Researcher: The target is a DUF4157 domain-containing protein from Vibrio, possibly just one domain of it, and the binder is a nanobody.

Target: MPLAIEFVYNNEKHALENGTPLLPQYMEIAQRVGIKHPEKVRLLYVDKLPMPKNDSLKFQMERLGLDSPYLAGMTYGYGIYIKHSAKGDKLLLSHELIHVRQAEELGLEASPVSTFCN

Starting design: EVQLQASGGGLVQAGGSLRLSCAASGSTSGIDYMAWYRQSPGKERELVAKSSGGSTTYADSVKGRFTISNDAAKNTVDLQMNSLKPEDTAVYYCNARQSRPIFGGSLIQNVWGQGTQVTVSS

Computed backbone of the complex, before any changes:
């Protein structure tokens, strides 16, 4: 449980440090979705979505399908990770922006991405 | 899983018309859009027409001649092809994009139907 929450916070921190702000066209989408602070969103393109090094946590994520090759994006608070193969996909980004709104409303620990550790 | 069944291909003379149809079956929730692509020998597969929500997109080479229509209740997408030209000869593929949420992430799956040959003779 603490390791899972730490993993989530570290992924947000990494995206906030290394990602890019939303382009103007995506800023418009973020506003329509209802994000209060869209200027805080950072977008990071990756070859692979983050997986923990801890074997027990990794196994738990794999059992829940979080290692699926179809997983194209993940959101950790204001940090959005998108696979390079899905770059430019506005529908995917719209879905991930809904997850940012959820994190703003609930806080990161209560947001959907953090519930896999429960 | 989603399966796509395409039909309506064949041989037609230049200037003629064909109507392609594609039906989605199985686990069809989360379909974001349906589209038609085509591929000629030696070329890459290219988008012909896409229907997404209330919006449509057409390749420049078919605009004004082809019409995409969908029936969301039946999960079908049709391509009406008018004023056909020999350069429209290709294998036509139906495509659907499906997205599903998972623990703050998004699963994206592109599903392809069997190709259907369209041949336009001069």
């Amino acid at each position: 449980m603490p390791l899972a929450i730490e993993f989530v916070y570290n992924n947000e921190k990494h995206a906030l440090e290394n990602g890019t702000p939303l382009l103007p066209q995506y800023m418009e989408i973020a506003q329509r979705v209802g994000i209060k602070h869209p200027e805080k969103v950072r977008l990071l393109y990756v070859d692979k979505l983050p997986m923990p090094k801890n074997d027990s946590l990794k196994f738990q994520m794999e059992r829940l399908g979080l290692d699926s090759p179809y997983l194209a994006g993940m959101t950790y608070g204001y940090g959005i990770y998108i696979k390079h193969s899905a770059k430019g996909d506005k529908l995917l980004l719209s879905h991930e922006l809904i997850h940012v709104r959820q994190a703003e409303e609930l806080g990161l620990e209560a947001s959907p991405v953090s519930t896999f550790c429960n | 899983e989603v399966q796509l069944q395409a039909s309506g291909g064949g041989l037609v003379q230049a200037g003629g018309s064909l109507r392609l149809s594609c039906a989605a079956s199985g686990s069809t929730s989360g379909i974001d859009y349906m589209a038609w692509y085509r591929q000629s020998p030696g070329k890459e597969r290219e988008l012909v027409a896409k229907s997404s929500g209330g919006s449509t997109t057409y390749a420049d080479s078919v605009k004004g001649r082809f019409t995409i229509s969908n029936d969301a209740a039946k999960n079908t997408v049709d391509l009406q092809m008018n004023s056909l030209k020999p350069e429209d000869t290709a294998v036509y593929y139906c495509n659907a994009r499906q997205s599903r949420p998972i623990f703050g992430g998004s699963l994206i799956q592109n599903v392809w139907g069997q190709g259907t040959q369209v041949t336009v003779s001069s």

How does it sit?

Modeller: Mostly through CDR3. Numbering each chain sequentially, binder residues 104 to 108 make backbone hydrogen bonds to the target's Y70, A72, G73 and T75, in and beside a strand, and to its helical E96 and H99. From CDR1, D32 and Y33 rest on target L91. All structures and outcomes here come from computation, and none from measurement.

Researcher: The first trial is G105D, at a CDR3 glycine whose backbone bonds to target H99. How is the bound state affected?

Modeller: It is predicted to be greatly destabilised, with no reliable pose. Aspartate may crowd the site or repel the target's nearby E96.

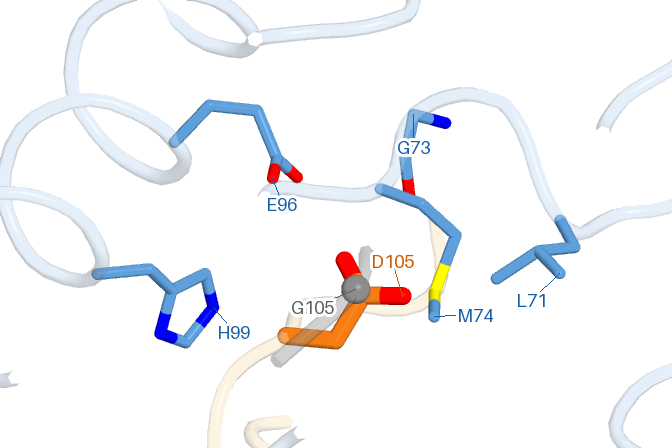
G105D on the earlier pose, near target G73, E96 and H99, with the old side chain gray, the new orange and target residues blue. The close-ups each come from a single predicted structure, whose polar contacts are dashed; only those that persist from model to model count as bonds in the text.

Researcher: In F103T+G104M, F103 lies against target L64, L66, T115 and F116, while G104 pairs backbones with target T75. What happens to binding?

Modeller: It is predicted to fall, and the placement becomes uncertain. Threonine may cover that largely hydrophobic patch poorly, though either change could be responsible.

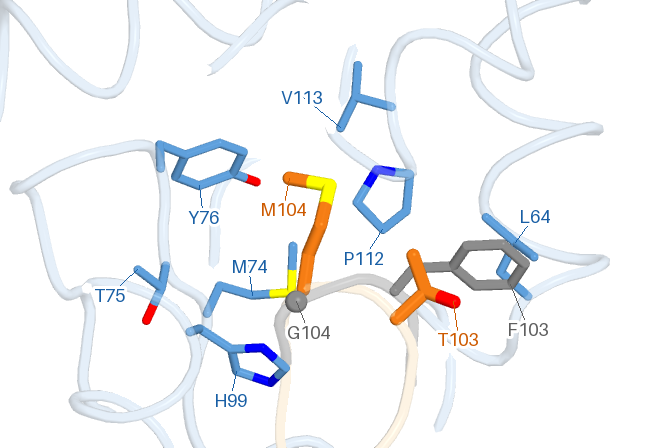
F103T+G104M near target L64, T75 and P112.

Researcher: L107V alters a leucine resting on target Y70 and L71. Which way does affinity move?

Modeller: Downward, in the prediction, without a dependable pose. Valine is shorter and branches earlier, so it may not reach those loop residues.

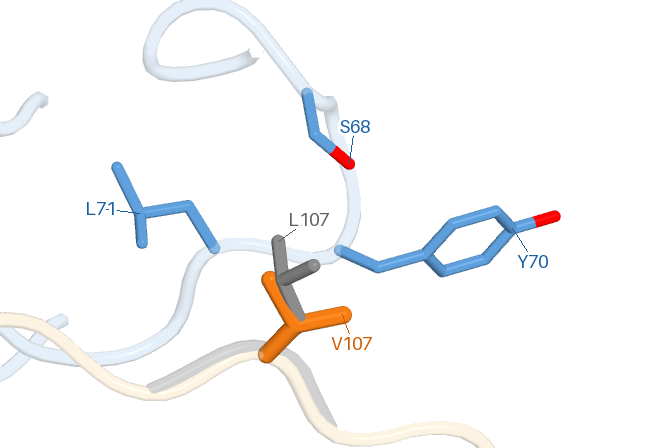
L107V near target Y70 and L71.

Researcher: Take R97L+G104N+S106N. R97 forms a salt bridge with target D89 and touches L91. G104 bonds to target T75, and S106 to A72, G73 and E96. And the bound state?

Modeller: The modelled complex is much less stable and has no settled arrangement. Leucine cannot bond to target D89, and asparagine may fit poorly at 106, but the effects are inseparable.

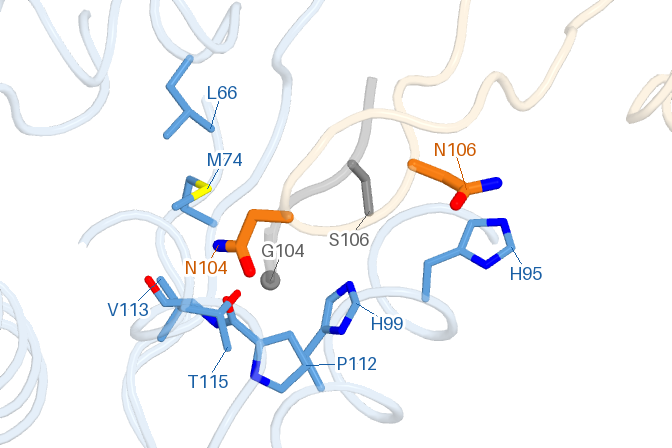
G104N and S106N on the earlier pose, near target M74, H95 and H99.

Researcher: R97N+F103T changes the partner of target D89 and the ring against target L64 and L66. What does binding do?

Modeller: It is expected to drop sharply, and no convincing pose emerges. Shortening both side chains may loosen two separate footholds.

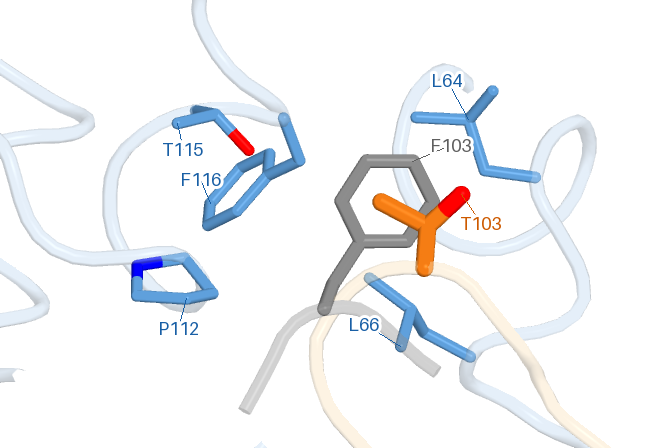
F103T on the earlier pose, near target L64, L66 and F116.

Researcher: F103Y+G104F alters that same ring and the glycine paired with target T75. Where does affinity go?

Modeller: Far down, by prediction, with the position unresolved. Adjacent aromatic rings might compete for space, though no contacts confirm it.

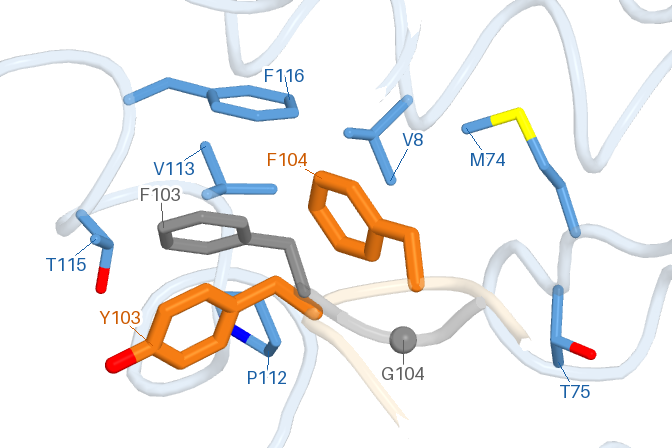
F103Y+G104F near target V8, T75 and F116.

Researcher: S106Y replaces the serine that bonds to target A72 and G73 by backbone, and to E96 by both backbone and side chain. How does the complex fare?

Modeller: It is predicted to be severely destabilised, with no trustworthy pose. Tyrosine is probably too large to sit between the target's strand and helix.

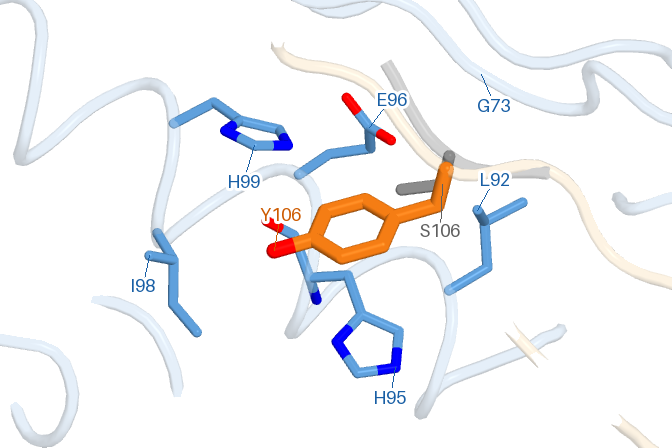
S106Y on the earlier pose, near target G73, H95 and E96.

Researcher: And binding with S106L, at that same serine beside target E96?

Modeller: Predicted binding falls, again without a clear placement. Leucine adds bulk and lacks a hydroxyl for target E96, and either could matter.

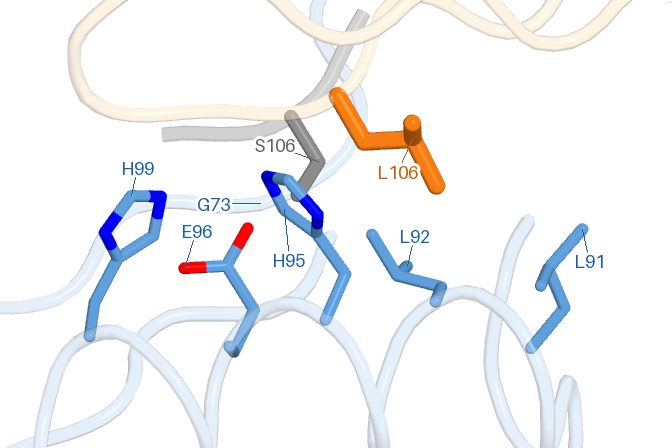
S106L near target L92, H95 and E96.

Researcher: G104N+L107D changes the residues meeting target T75 and target Y70 and L71. Which direction for affinity?

Modeller: Steeply downward in the model, which finds no firm pose. A charge probably suits that hydrophobic contact badly, though G104N may contribute.

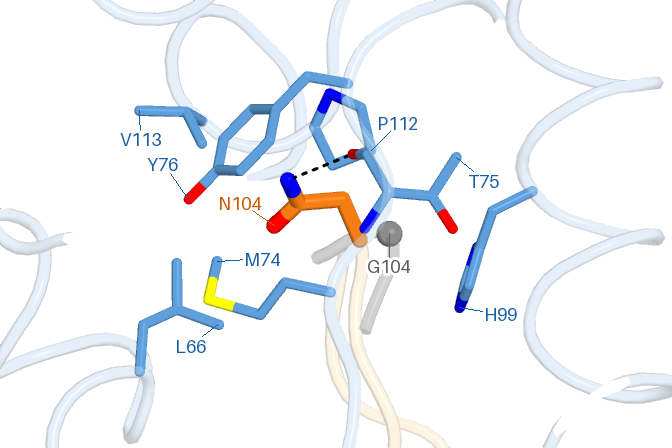
G104N near target M74, T75 and Y76.

Researcher: In S52L+S106L+L107F, S52 in CDR2 only grazes target L91, S106 bonds to target E96 and the strand, and L107 leans on target Y70 and L71. What becomes of the bound state?

Modeller: It is computed to be much less stable, with no reliable geometry. S106L is unfavorable alone, and the extra bulk elsewhere may compound that.

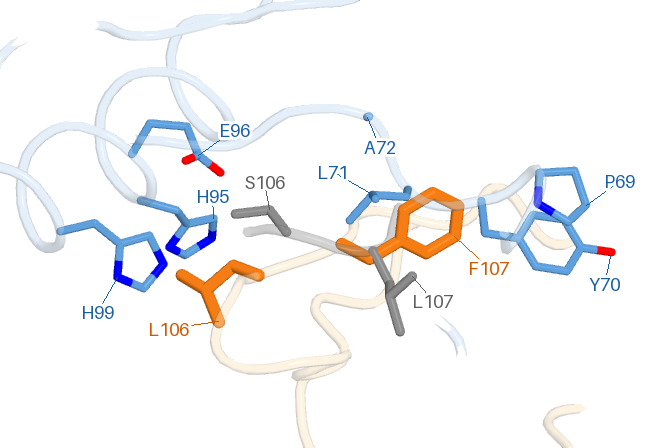
S106L and L107F on the earlier pose, near target Y70, L71 and E96.

Researcher: I102M+F103I changes two residues touching target L66, with F103 also on L64, T115 and F116. What happens to binding?

Modeller: It is expected to weaken, and the pose is uncertain. Both stay hydrophobic, so shape probably matters here too.

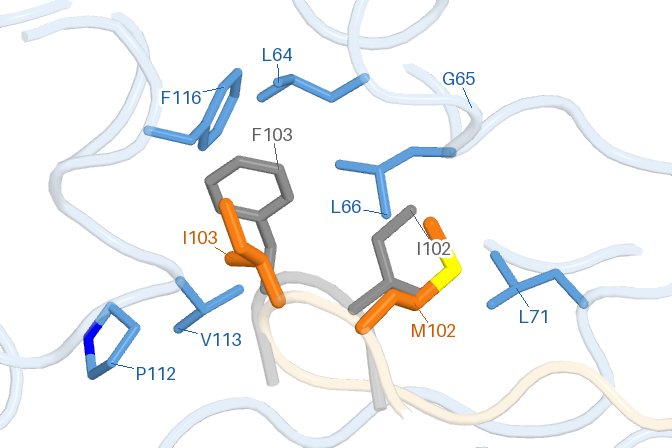
I102M+F103I near target L64, L66 and F116.

Researcher: R97E+G104S+G105F alters the partners of target D89, T75 and H99, respectively. How does affinity shift?

Modeller: Predicted affinity plunges, and no pose is convincing. Glutamate could repel target D89, and phenylalanine may not fit at 105. The starting design remains the incumbent.

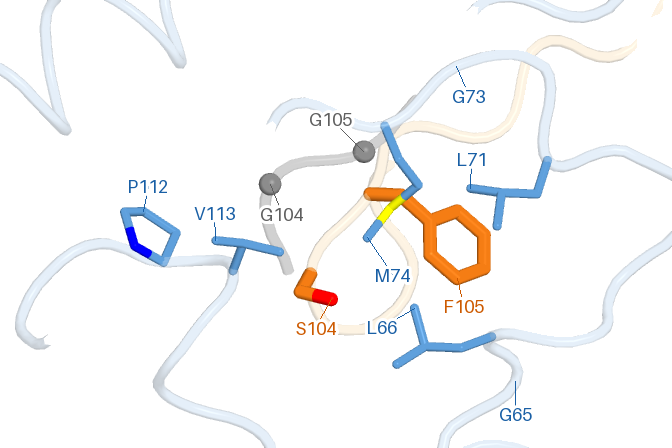
G104S and G105F on the earlier pose, near target L71, G73 and M74.

Researcher: I108V trims a residue that pairs backbones with target Y70 and touches A72 and L92. What is the effect on the bound state?

Modeller: It is predicted to be stabilised, making this the incumbent. V108 keeps target Y70 and A72 but loses L92, and binder G105 loses its bond to target H99. Those contacts do not explain the gain.

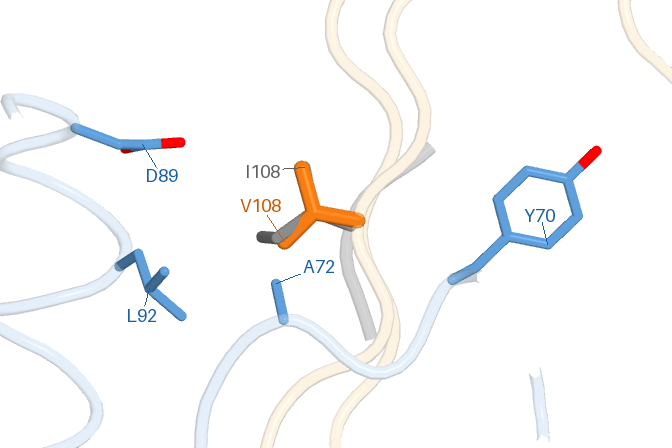
I108V near target Y70, A72 and L92.

Researcher: On that background, G104L+Q109E changes the glycine at target T75 and a glutamine lying against target Y70. What does binding do?

Modeller: It is predicted to fall a long way, leaving no dependable pose to show which change is responsible. The incumbent stays.

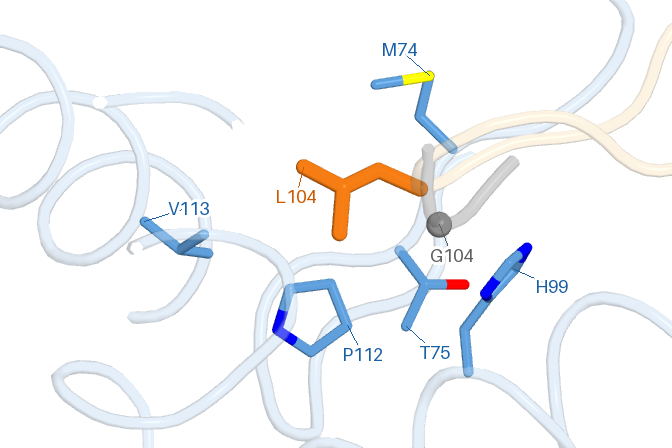
G104L near target M74, T75 and P112.

Researcher: R97Y+S106T replaces the arginine on target D89 and L91, and the serine bonded to target A72, G73 and E96. Which way for affinity?

Modeller: Upward, by prediction, and both changes join the incumbent. Y97 hydrogen-bonds to target D89 and packs against it and L91, so a salt bridge seems dispensable. T106 keeps serine's bonds, and its extra methyl probably supplies the new packing on target L92 and H95. Binder S99 and G105 regain bonds to target H95 and H99, respectively. Neither change can take sole credit.

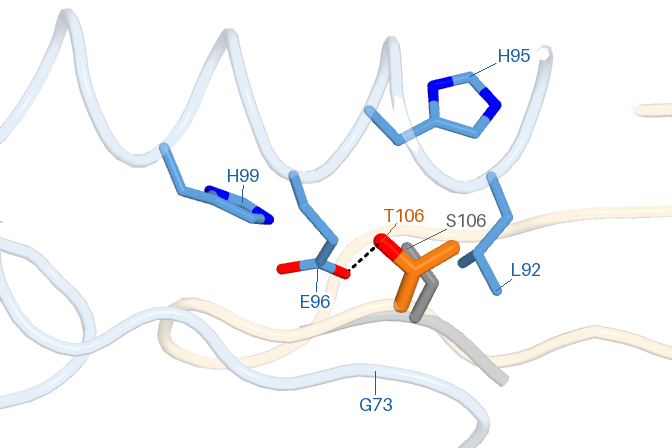
S106T near target L92, H95 and E96.

Researcher: In F103P+G104Y+Q109K, the old residues meet the target's L64 patch, T75 and Y70, respectively. How does the bound state respond?

Modeller: The modelled complex is stabilised, and this becomes the incumbent. P103 touches target L64, P112 and T115. Y104 keeps the T75 backbone bond and reaches target L3, V8, L64, L66, Y76 and P112, while K109 stays on Y70. Binder P101 now touches target H95, I102 bonds to target H99, and V108 meets target L92. Compact proline may leave room for the tyrosine, which could explain the contrast with F103Y+G104F, but no change is isolated.

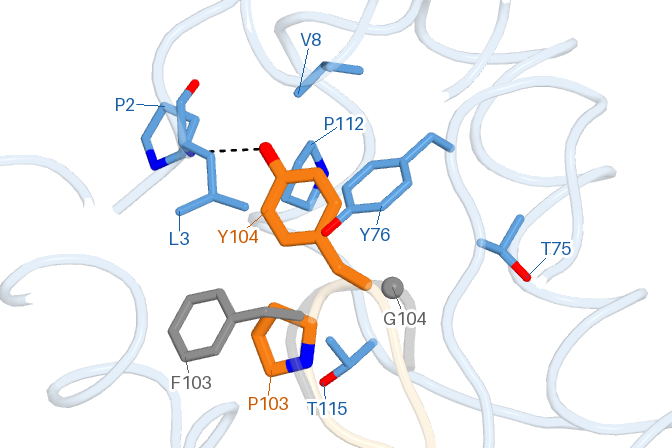
F103P+G104Y near target L3, V8, Y76 and P112.

Researcher: S29K changes a CDR1 serine with no lasting target contact. What happens to binding?

Modeller: It is predicted to stay about level, so the incumbent stands. Lysine finds no steady partner either, probably being too far away.

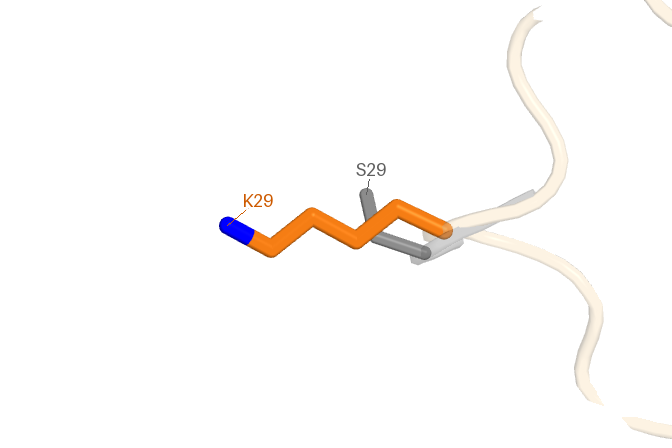
S29K, with no target residue close enough to draw.

Researcher: Which design is best overall?

Modeller: The one carrying R97Y+F103P+G104Y+S106T+I108V+Q109K. It is predicted to bind far better than the start, with moderate confidence in its interface.

Its sequence: EVQLQASGGGLVQAGGSLRLSCAASGSTSGIDYMAWYRQSPGKERELVAKSSGGSTTYADSVKGRFTISNDAAKNTVDLQMNSLKPEDTAVYYCNAYQSRPIPYGTLVKNVWGQGTQVTVSS

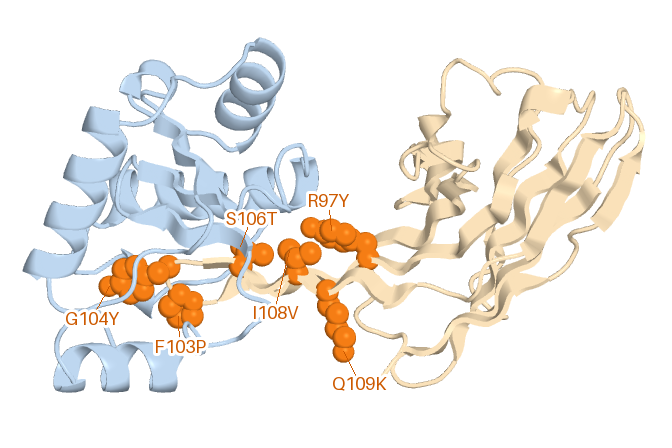
The final complex, with the target pale blue, the binder pale orange and changed side chains as orange spheres.

Researcher: What does this target want from a binder?

Modeller: The predictions favor a CDR3 whose backbone bonds to the target at binder positions 104 to 108. Along it, they favor glycine at 105, a small hydroxyl side chain at 106 for target E96, leucine at 107 for target Y70 and L71, and valine at 108. Proline at 103 with tyrosine at 104 covers the target's hydrophobic patch, and tyrosine at 97 serves its D89 and L91, though these appear only in combinations.

They disfavor aspartate at 105, bulk at 106 and shortening 107 to valine. Acidic residues at 97, 107 and 109 are suspect, on evidence from combined changes only. A substitution at 104 is best judged together with its neighbor at 103.